# Side-chain choices for a minibinder against peptidyl-tRNA hydrolase

The binder covered a patch of peptidyl-tRNA hydrolase made up of a proline-rich loop, a strand bearing a tyrosine, and helical surfaces where glutamates sat beside hydrophobic side chains. The minibinder was 69 residues long and met this patch with two helices. All structures and outcomes here were computed, so each verdict describes the predicted quality of an interface and none was checked by experiment.

Target sequence: MEREIVQYHIVNSDLIKAYNVPSSKMSVQIGHGCTIIAVEYGHTNLFKEWYGERGNKQKKIVLRGKEKELNKLIELGAIPVYDNGINHVPPGSMTEVVFPPMPKEEAPKIIKRLQIYNG

Starting binder sequence: NKKKEIKKLIKQISKINKAFRKVWEYFQRLIKKAGKKGRKELEKQEKAIMEKLSVQLDVLRAKFEVARQ

Computed backbone of the complex, before any changes:
């Protein structure tokens, strides 16, 4: 039986609401998070299992959460992603947090309460 | 202790980020109201304050990266 391995992204809904951040900008930030995970965790067995043969798996789930929830997720191992570009947001704002690939059953309970980010 | 250090750093970073947002929003309001002559001086003042906050934030983020490894 093959277990499901997922890379969770949680975008900052407080930031999106406060500054009306478009999905195109959030997509770029999610991409930034993907790169961080690949660079820092690409050598791990979980990442390789998640990545699949020639990258054919790579399941991701993108959720939205309030900044307080994102801070709690950082305490649980999520990596913050900051905006360094020219945007409608304050420079250096935390745009999302991203977890290294993990078994779905090991996801923190907070994850279960969060809604899908649908743009 | 590692978890306590991470939690402490998250709080400190959050505090500096909130200060950053307040300064940024304050200057956005002033710049929006200013004419062309006033805008450059306000941008200069904003940059100076933001650089000081950015130094503090960079130090905390570097400590955070060490702590989470």
């Amino acid at each position: 039986m093959e277990r499901e391995i997922v890379q969770y992204h949680i975008v900052n809904s407080d930031l999106i609401k406060a500054y009306n951040v478009p999905s195109s900008k959030m997509s770029v930030q999610i991409g930034h998070g993907c790169t961080i995970i690949a660079v820092e965790y690409g050598h791990t067995n979980l990442f390789k299992e998640w990545y699949g043969e020639r990258g054919n798996k790579q399941k991701k789930i993108v959720l939205r959460g309030k900044e307080k929830e994102l801070n709690k997720l950082i305490e649980l191992g999520a990596i913050p992603v900051y905006d360094n570009g020219i945007n409608h947001v304050p420079p250096g704002s935390m745009t999302e947090v991203v977890f290294p690939p993990m078994p779905k059953e090991e996801a923190p309970k907070i994850i279960k309460r969060l809604q899908i980010y649908n743009g | 202790n590692k978890k306590k250090e991470i939690k402490k750093l998250i709080k400190q970073i959050s505090k500096i980020n909130k200060a950053f947002r307040k300064v940024w929003e304050y200057f956005q309001r002033l710049i929006k109201k200013a004419g062309k002559k006033g805008r450059k001086e306000l941008e200069k003042q904003e940059k100076a304050i933001m650089e000081k906050l950015s130094v503090q934030l960079d130090v905390l983020r570097a400590k955070f990266e060490v702590a989470r490894q």

A script chose the substitutions. Each design changed one binder residue in the incumbent, meaning the best design so far, and was compared with it.

## Polar contacts near the target's tyrosines

R61→F, in binder helix 2, was computed to be unfavorable. The arginine had rested against target Y82 and hydrogen-bonded to the backbone of target G92. Phenylalanine cannot make that bond, but this design could not be placed reliably on the target, so the cause remained uncertain.

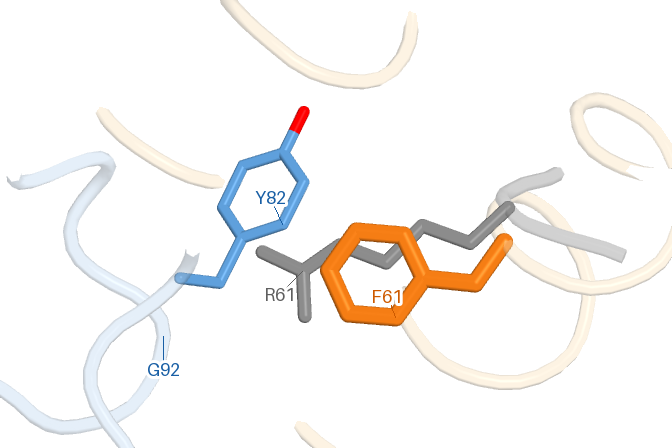
R61→F beside target Y82 and G92, with the old side chain in gray, the new one in orange and target residues in blue. Only one of the repeated predictions is pictured each time, with dashes for its possible hydrogen bonds; some don't hold up in repeat predictions, and the text doesn't count them.

E25→D, in helix 1, was computed to be favorable and became the incumbent. Both acids hydrogen-bonded to target Y19, but aspartate also packed against it. The shorter side chain may have allowed a snugger fit around the same polar contact.

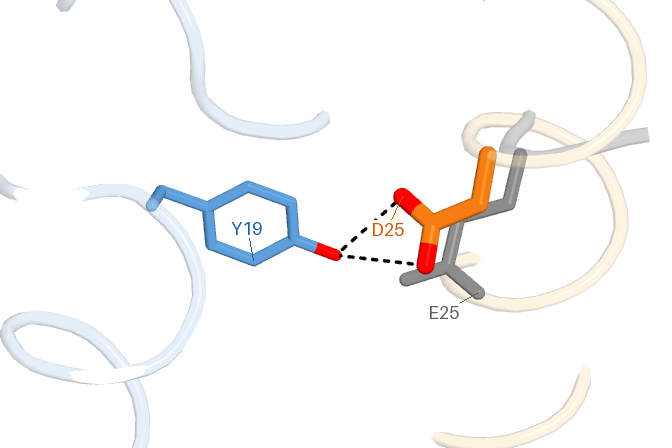
E25→D beside target Y19.

## The target's helical face and neighboring strand

For F64→Y in helix 2, the computed result was strongly unfavorable. Either ring lay against target I74 and P80, so the contacts did not explain the drop. One possibility is that the added hydroxyl was costly to bury in a nonpolar spot.

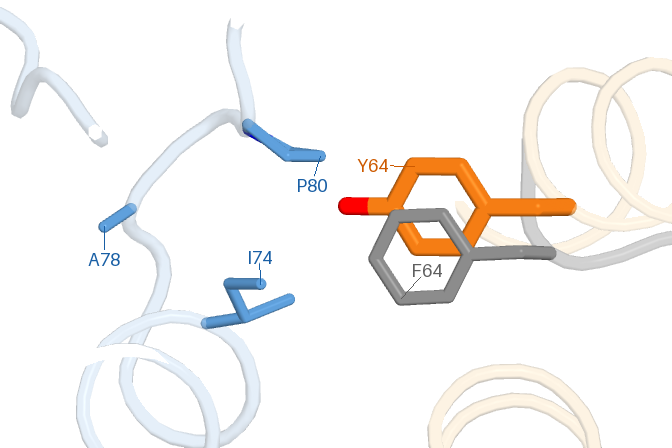
F64→Y with target I74, A78 and P80.

R21→K, in helix 1, came out neutral, and arginine stayed. Lysine preserved the salt bridge to target E67 and the packing against target P90, suggesting that either long, positive side chain could serve. Binder D25 stopped packing against target Y19, at no evident cost.

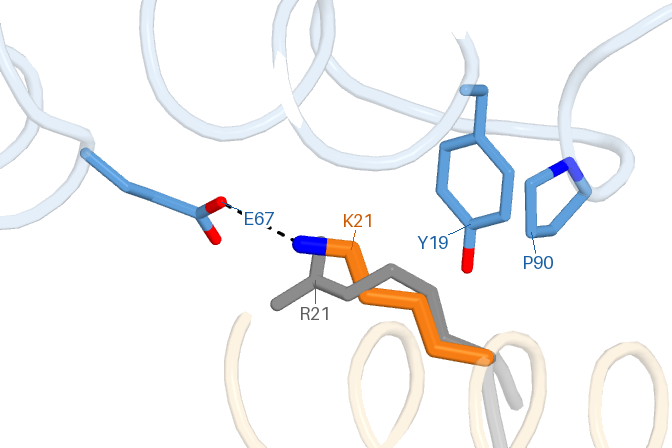
R21→K with target Y19, E67 and P90.

A turn earlier on that helix, N17→R was computed to be favorable and was carried forward. Asparagine had made no lasting contact, whereas arginine reached target Y82 and M94. The added reach apparently outweighed the loss of contact between binder R21 and target P90.

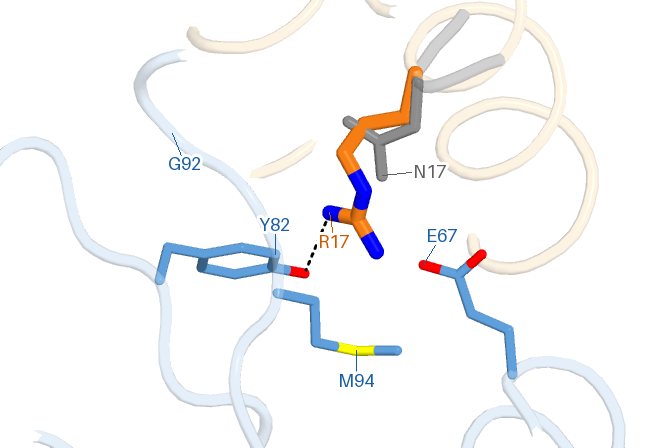
N17→R among target E67, Y82, G92 and M94.

I13→G, also in helix 1, was computed to be strongly unfavorable. Isoleucine had only grazed target Y82, and glycine made no steady contact. Elsewhere, binder I6 gained target I74 and E75, and binder M50 gained target P91, while binder R21 and D25 lost their packing against target Y19 and binder R61 lost its backbone hydrogen bond. Glycine tends to destabilize helices, which could account for such scattered changes.

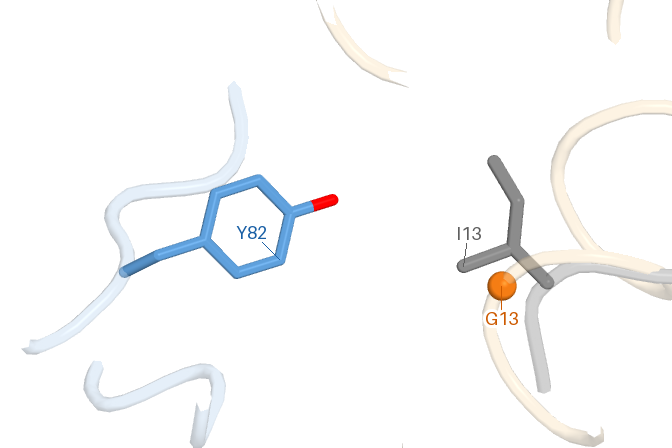
I13→G near target Y82.

## Along binder helix 1, from target loop to target helix

W24→F was computed to be neutral and was not kept. Tryptophan had covered target Y19 and loop residues H88, V89, P90 and P91, and phenylalanine held all but P91. Meanwhile binder M50 picked up P91 and binder R21 regained P90. The smaller aromatic ring seemed sufficient.

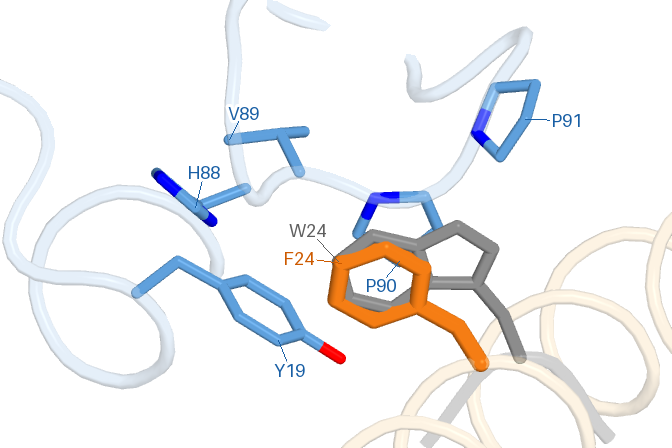
W24→F against target Y19 and H88 through P91.

The prediction for I10→L was strongly unfavorable. Isoleucine had touched N71, I74 and E75 on a target helix, but leucine retained only I74. Since the two are equal in size and similarly hydrophobic, the fit probably depended on isoleucine branching closer to the backbone.

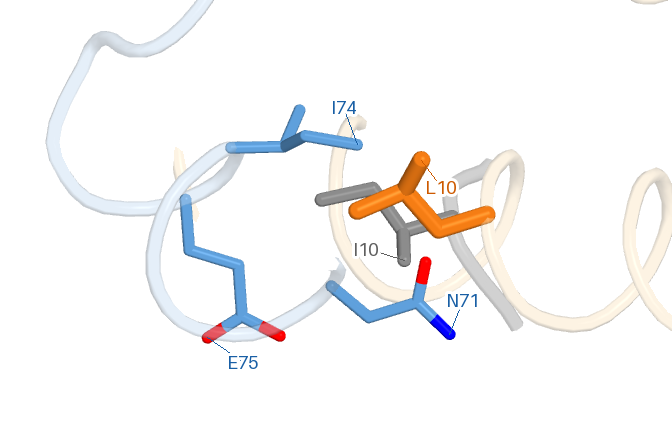
I10→L facing target N71, I74 and E75.

## Around target Y82 and G92

In helix 2, L57→F was computed to be favorable, and it joined D25 and R17 in the incumbent. Leucine had lacked a steady partner, while the larger ring reached target Y82 and G92, plausibly filling a gap. Binder F20, R21 and M50 also gained contacts with target G92, P90 and P91, respectively. In exchange, binder R21 and D25 stopped packing against target Y19, and binder R61 gave up its hydrogen bond to G92.

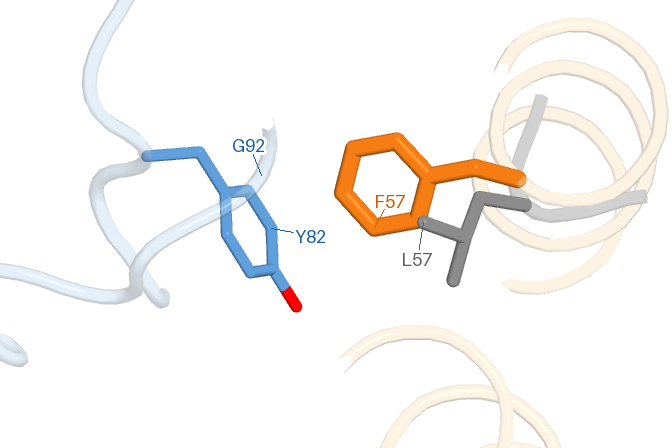
L57→F beside target Y82 and G92.

R61→K made no appreciable computed difference, so arginine remained. Both side chains leaned on target Y82, and the incumbent no longer had a hydrogen bond here to lose. Together with the phenylalanine result, this suggested a preference for a flexible, positive side chain, although the two substitutions were made in different incumbents.

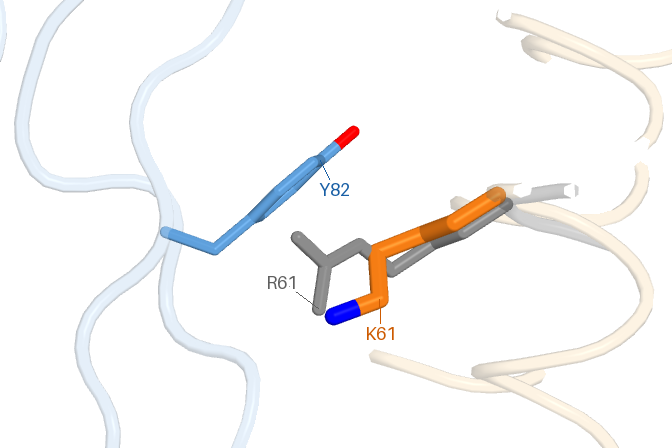
R61→K next to target Y82.

Back in helix 1, R17→W was computed to be strongly unfavorable. In this incumbent, the arginine formed a salt bridge with target E67 and a hydrogen bond to the backbone of target G92, besides packing against target Y82 and M94. Tryptophan touched target E67, S93 and M94 but made neither polar interaction, and bulk was apparently no replacement. Binder F20 also lost target G92, while binder R21 gained target Y19.

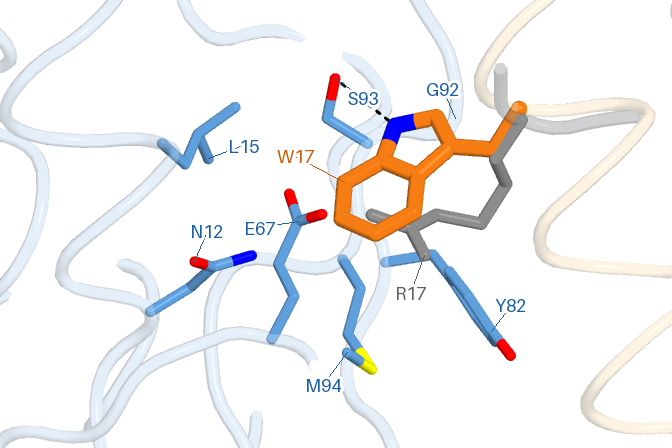
R17→W with nearby target residues including E67, Y82, G92, S93 and M94.

Reversing the charge with R17→E gave an unfavorable prediction. Glutamate merely brushed target Y82, G92 and M94, without the salt bridge or backbone bond, and binder W24 lost contact with target H88. An acid was presumably a poor match for a site bordered by target E67.

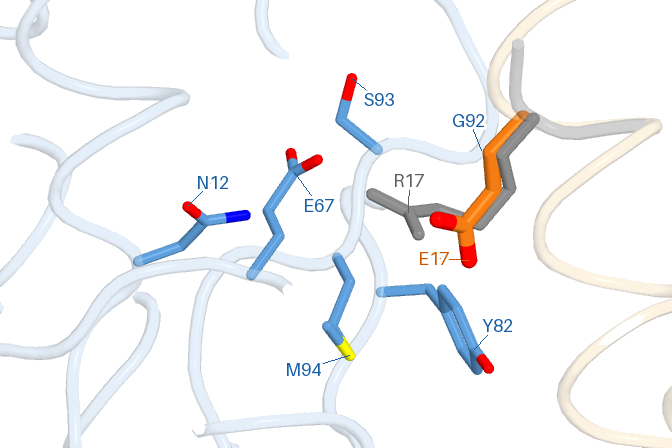
R17→E with nearby target residues including E67, Y82, G92 and M94.

## The rim of the interface and the loop prolines

S54→K, in helix 2, was computed to be neutral and was not adopted. Neither serine nor lysine engaged the target steadily, so the new charge seemingly had nothing to act on.

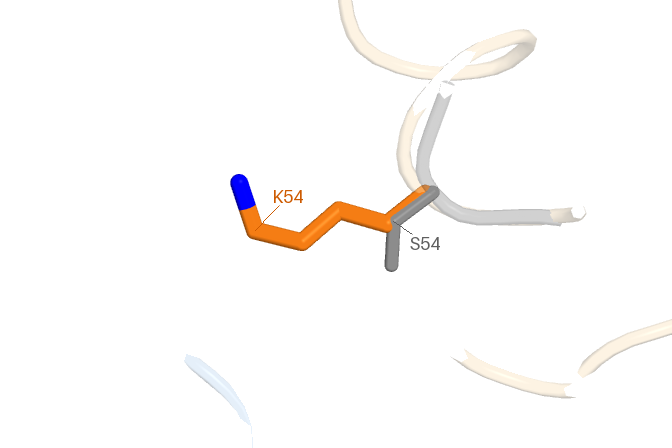
S54→K, with no target residue close enough to be drawn.

In helix 1, F20→L was neutral by computation, leaving phenylalanine in place. The ring had sat against target P91 and G92, whereas leucine only skimmed P90 and P91. Binder D25 regained its packing against target Y19, so either that compensated or the ring had contributed little.

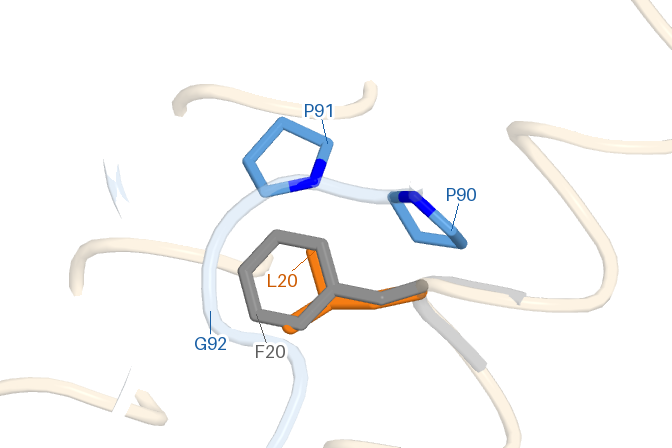
F20→L over target P90, P91 and G92.

## The target's glutamates and the loop surface

R68→G, near the end of helix 2, was computed to be unfavorable. Arginine had formed a salt bridge with target E40 and lain against target I79. Glycine offered neither interaction, which was the likeliest reason for the decline.

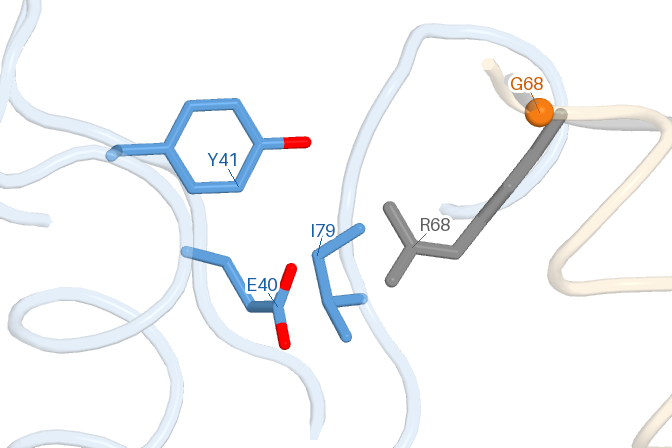
R68→G near target E40, Y41 and I79.

The computed effect of R17→K in helix 1 was unfavorable. Lysine kept the salt bridge to target E67 and touched target G92, but lacked the backbone hydrogen bond and the packing against target Y82 and M94. Binder R21 also abandoned E67 to hydrogen-bond and pack with target Y19. Charge alone therefore seemed insufficient: of the residues tried at position 17, only arginine, with its broad guanidinium group, combined all three kinds of interaction.

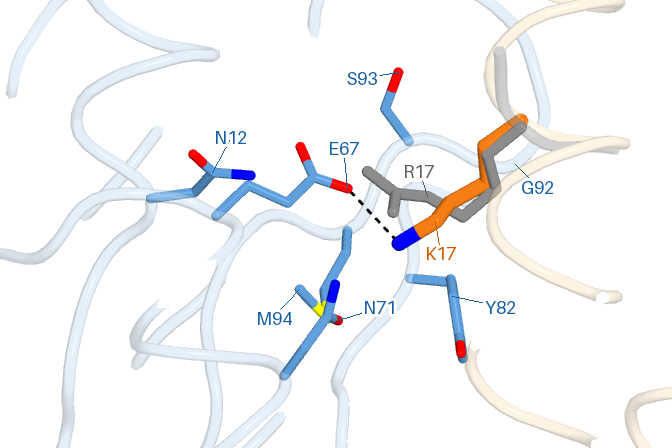
R17→K with nearby target residues including E67, Y82, G92 and M94.

W24→S, on the same helix, was computed to be unfavorable. Tryptophan had spanned target Y19 and H88 through P91, while serine reached only P90. Given that phenylalanine had been tolerated, this surface appeared to need a broad hydrophobic side chain, though not specifically an indole.

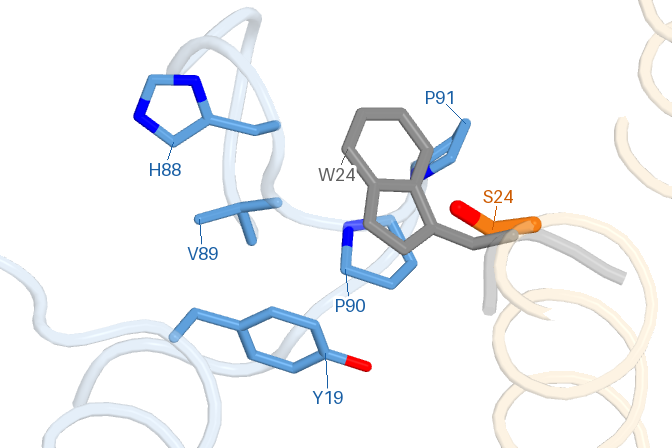
W24→S against target Y19 and H88 through P91.

On helix 2, R68→Y came out unfavorable in the prediction. Tyrosine left target E40 and I79, hydrogen-bonded to the backbone of target I74, G77 and A78, and packed against I74 and G77. The close approach of like charges between binder E65 and target E40 also disappeared. These apparent gains were not enough, which, like the glycine result, pointed to the value of arginine's salt bridge and packing.

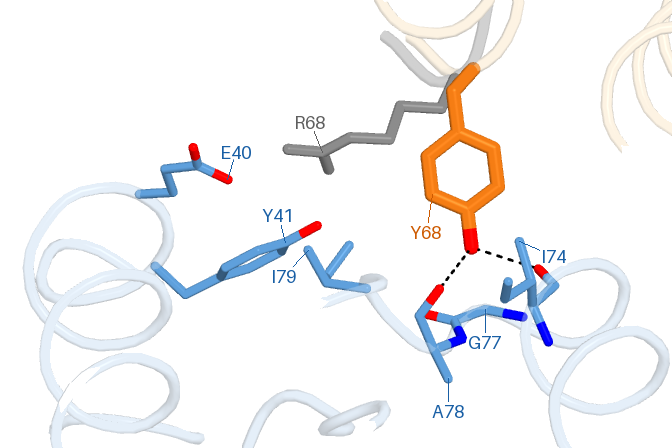
R68→Y with target E40, Y41, I74, G77, A78 and I79.

## The interface as a whole

The best design carried E25→D, N17→R and L57→F. It was computed to be far more favorable than the start, and its interface was predicted with confidence.

Final binder sequence: NKKKEIKKLIKQISKIRKAFRKVWDYFQRLIKKAGKKGRKELEKQEKAIMEKLSVQFDVLRAKFEVARQ

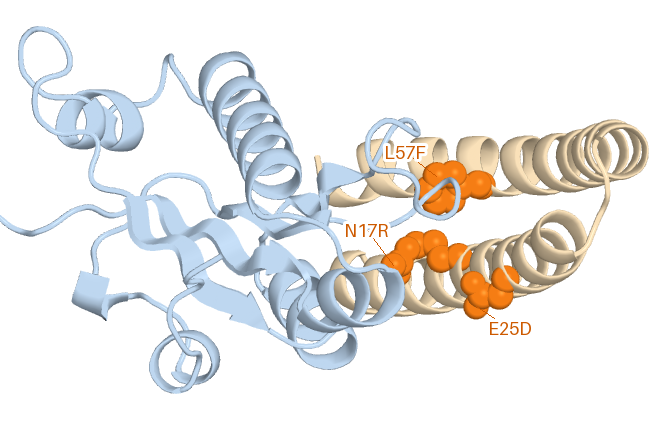
The final complex, with the target in pale blue, the binder in pale orange and side chains that differ from the start as orange spheres.

On binder helix 1, the predictions favored isoleucine at position 10 against the target helix around I74, and arginine at 17 to link target E67, Y82, G92 and M94. They also favored an aromatic ring at 24 over the target's proline-rich loop, and aspartate at 25 beside target Y19. On helix 2, they favored phenylalanine at 57 against target Y82 and G92, phenylalanine at 64 against target I74 and P80, and arginine at 68 opposite target E40.

The binder tolerated lysine at 21, 54 or 61, leucine at 20 and phenylalanine at 24, each tried separately. The largest predicted penalties came from leucine at 10, glycine at 13, tryptophan at 17 and tyrosine at 64, so even conservative substitutions needed care around target I74. The predictions also argued against glutamate or lysine at 17, serine at 24, phenylalanine at 61, and glycine or tyrosine at 68.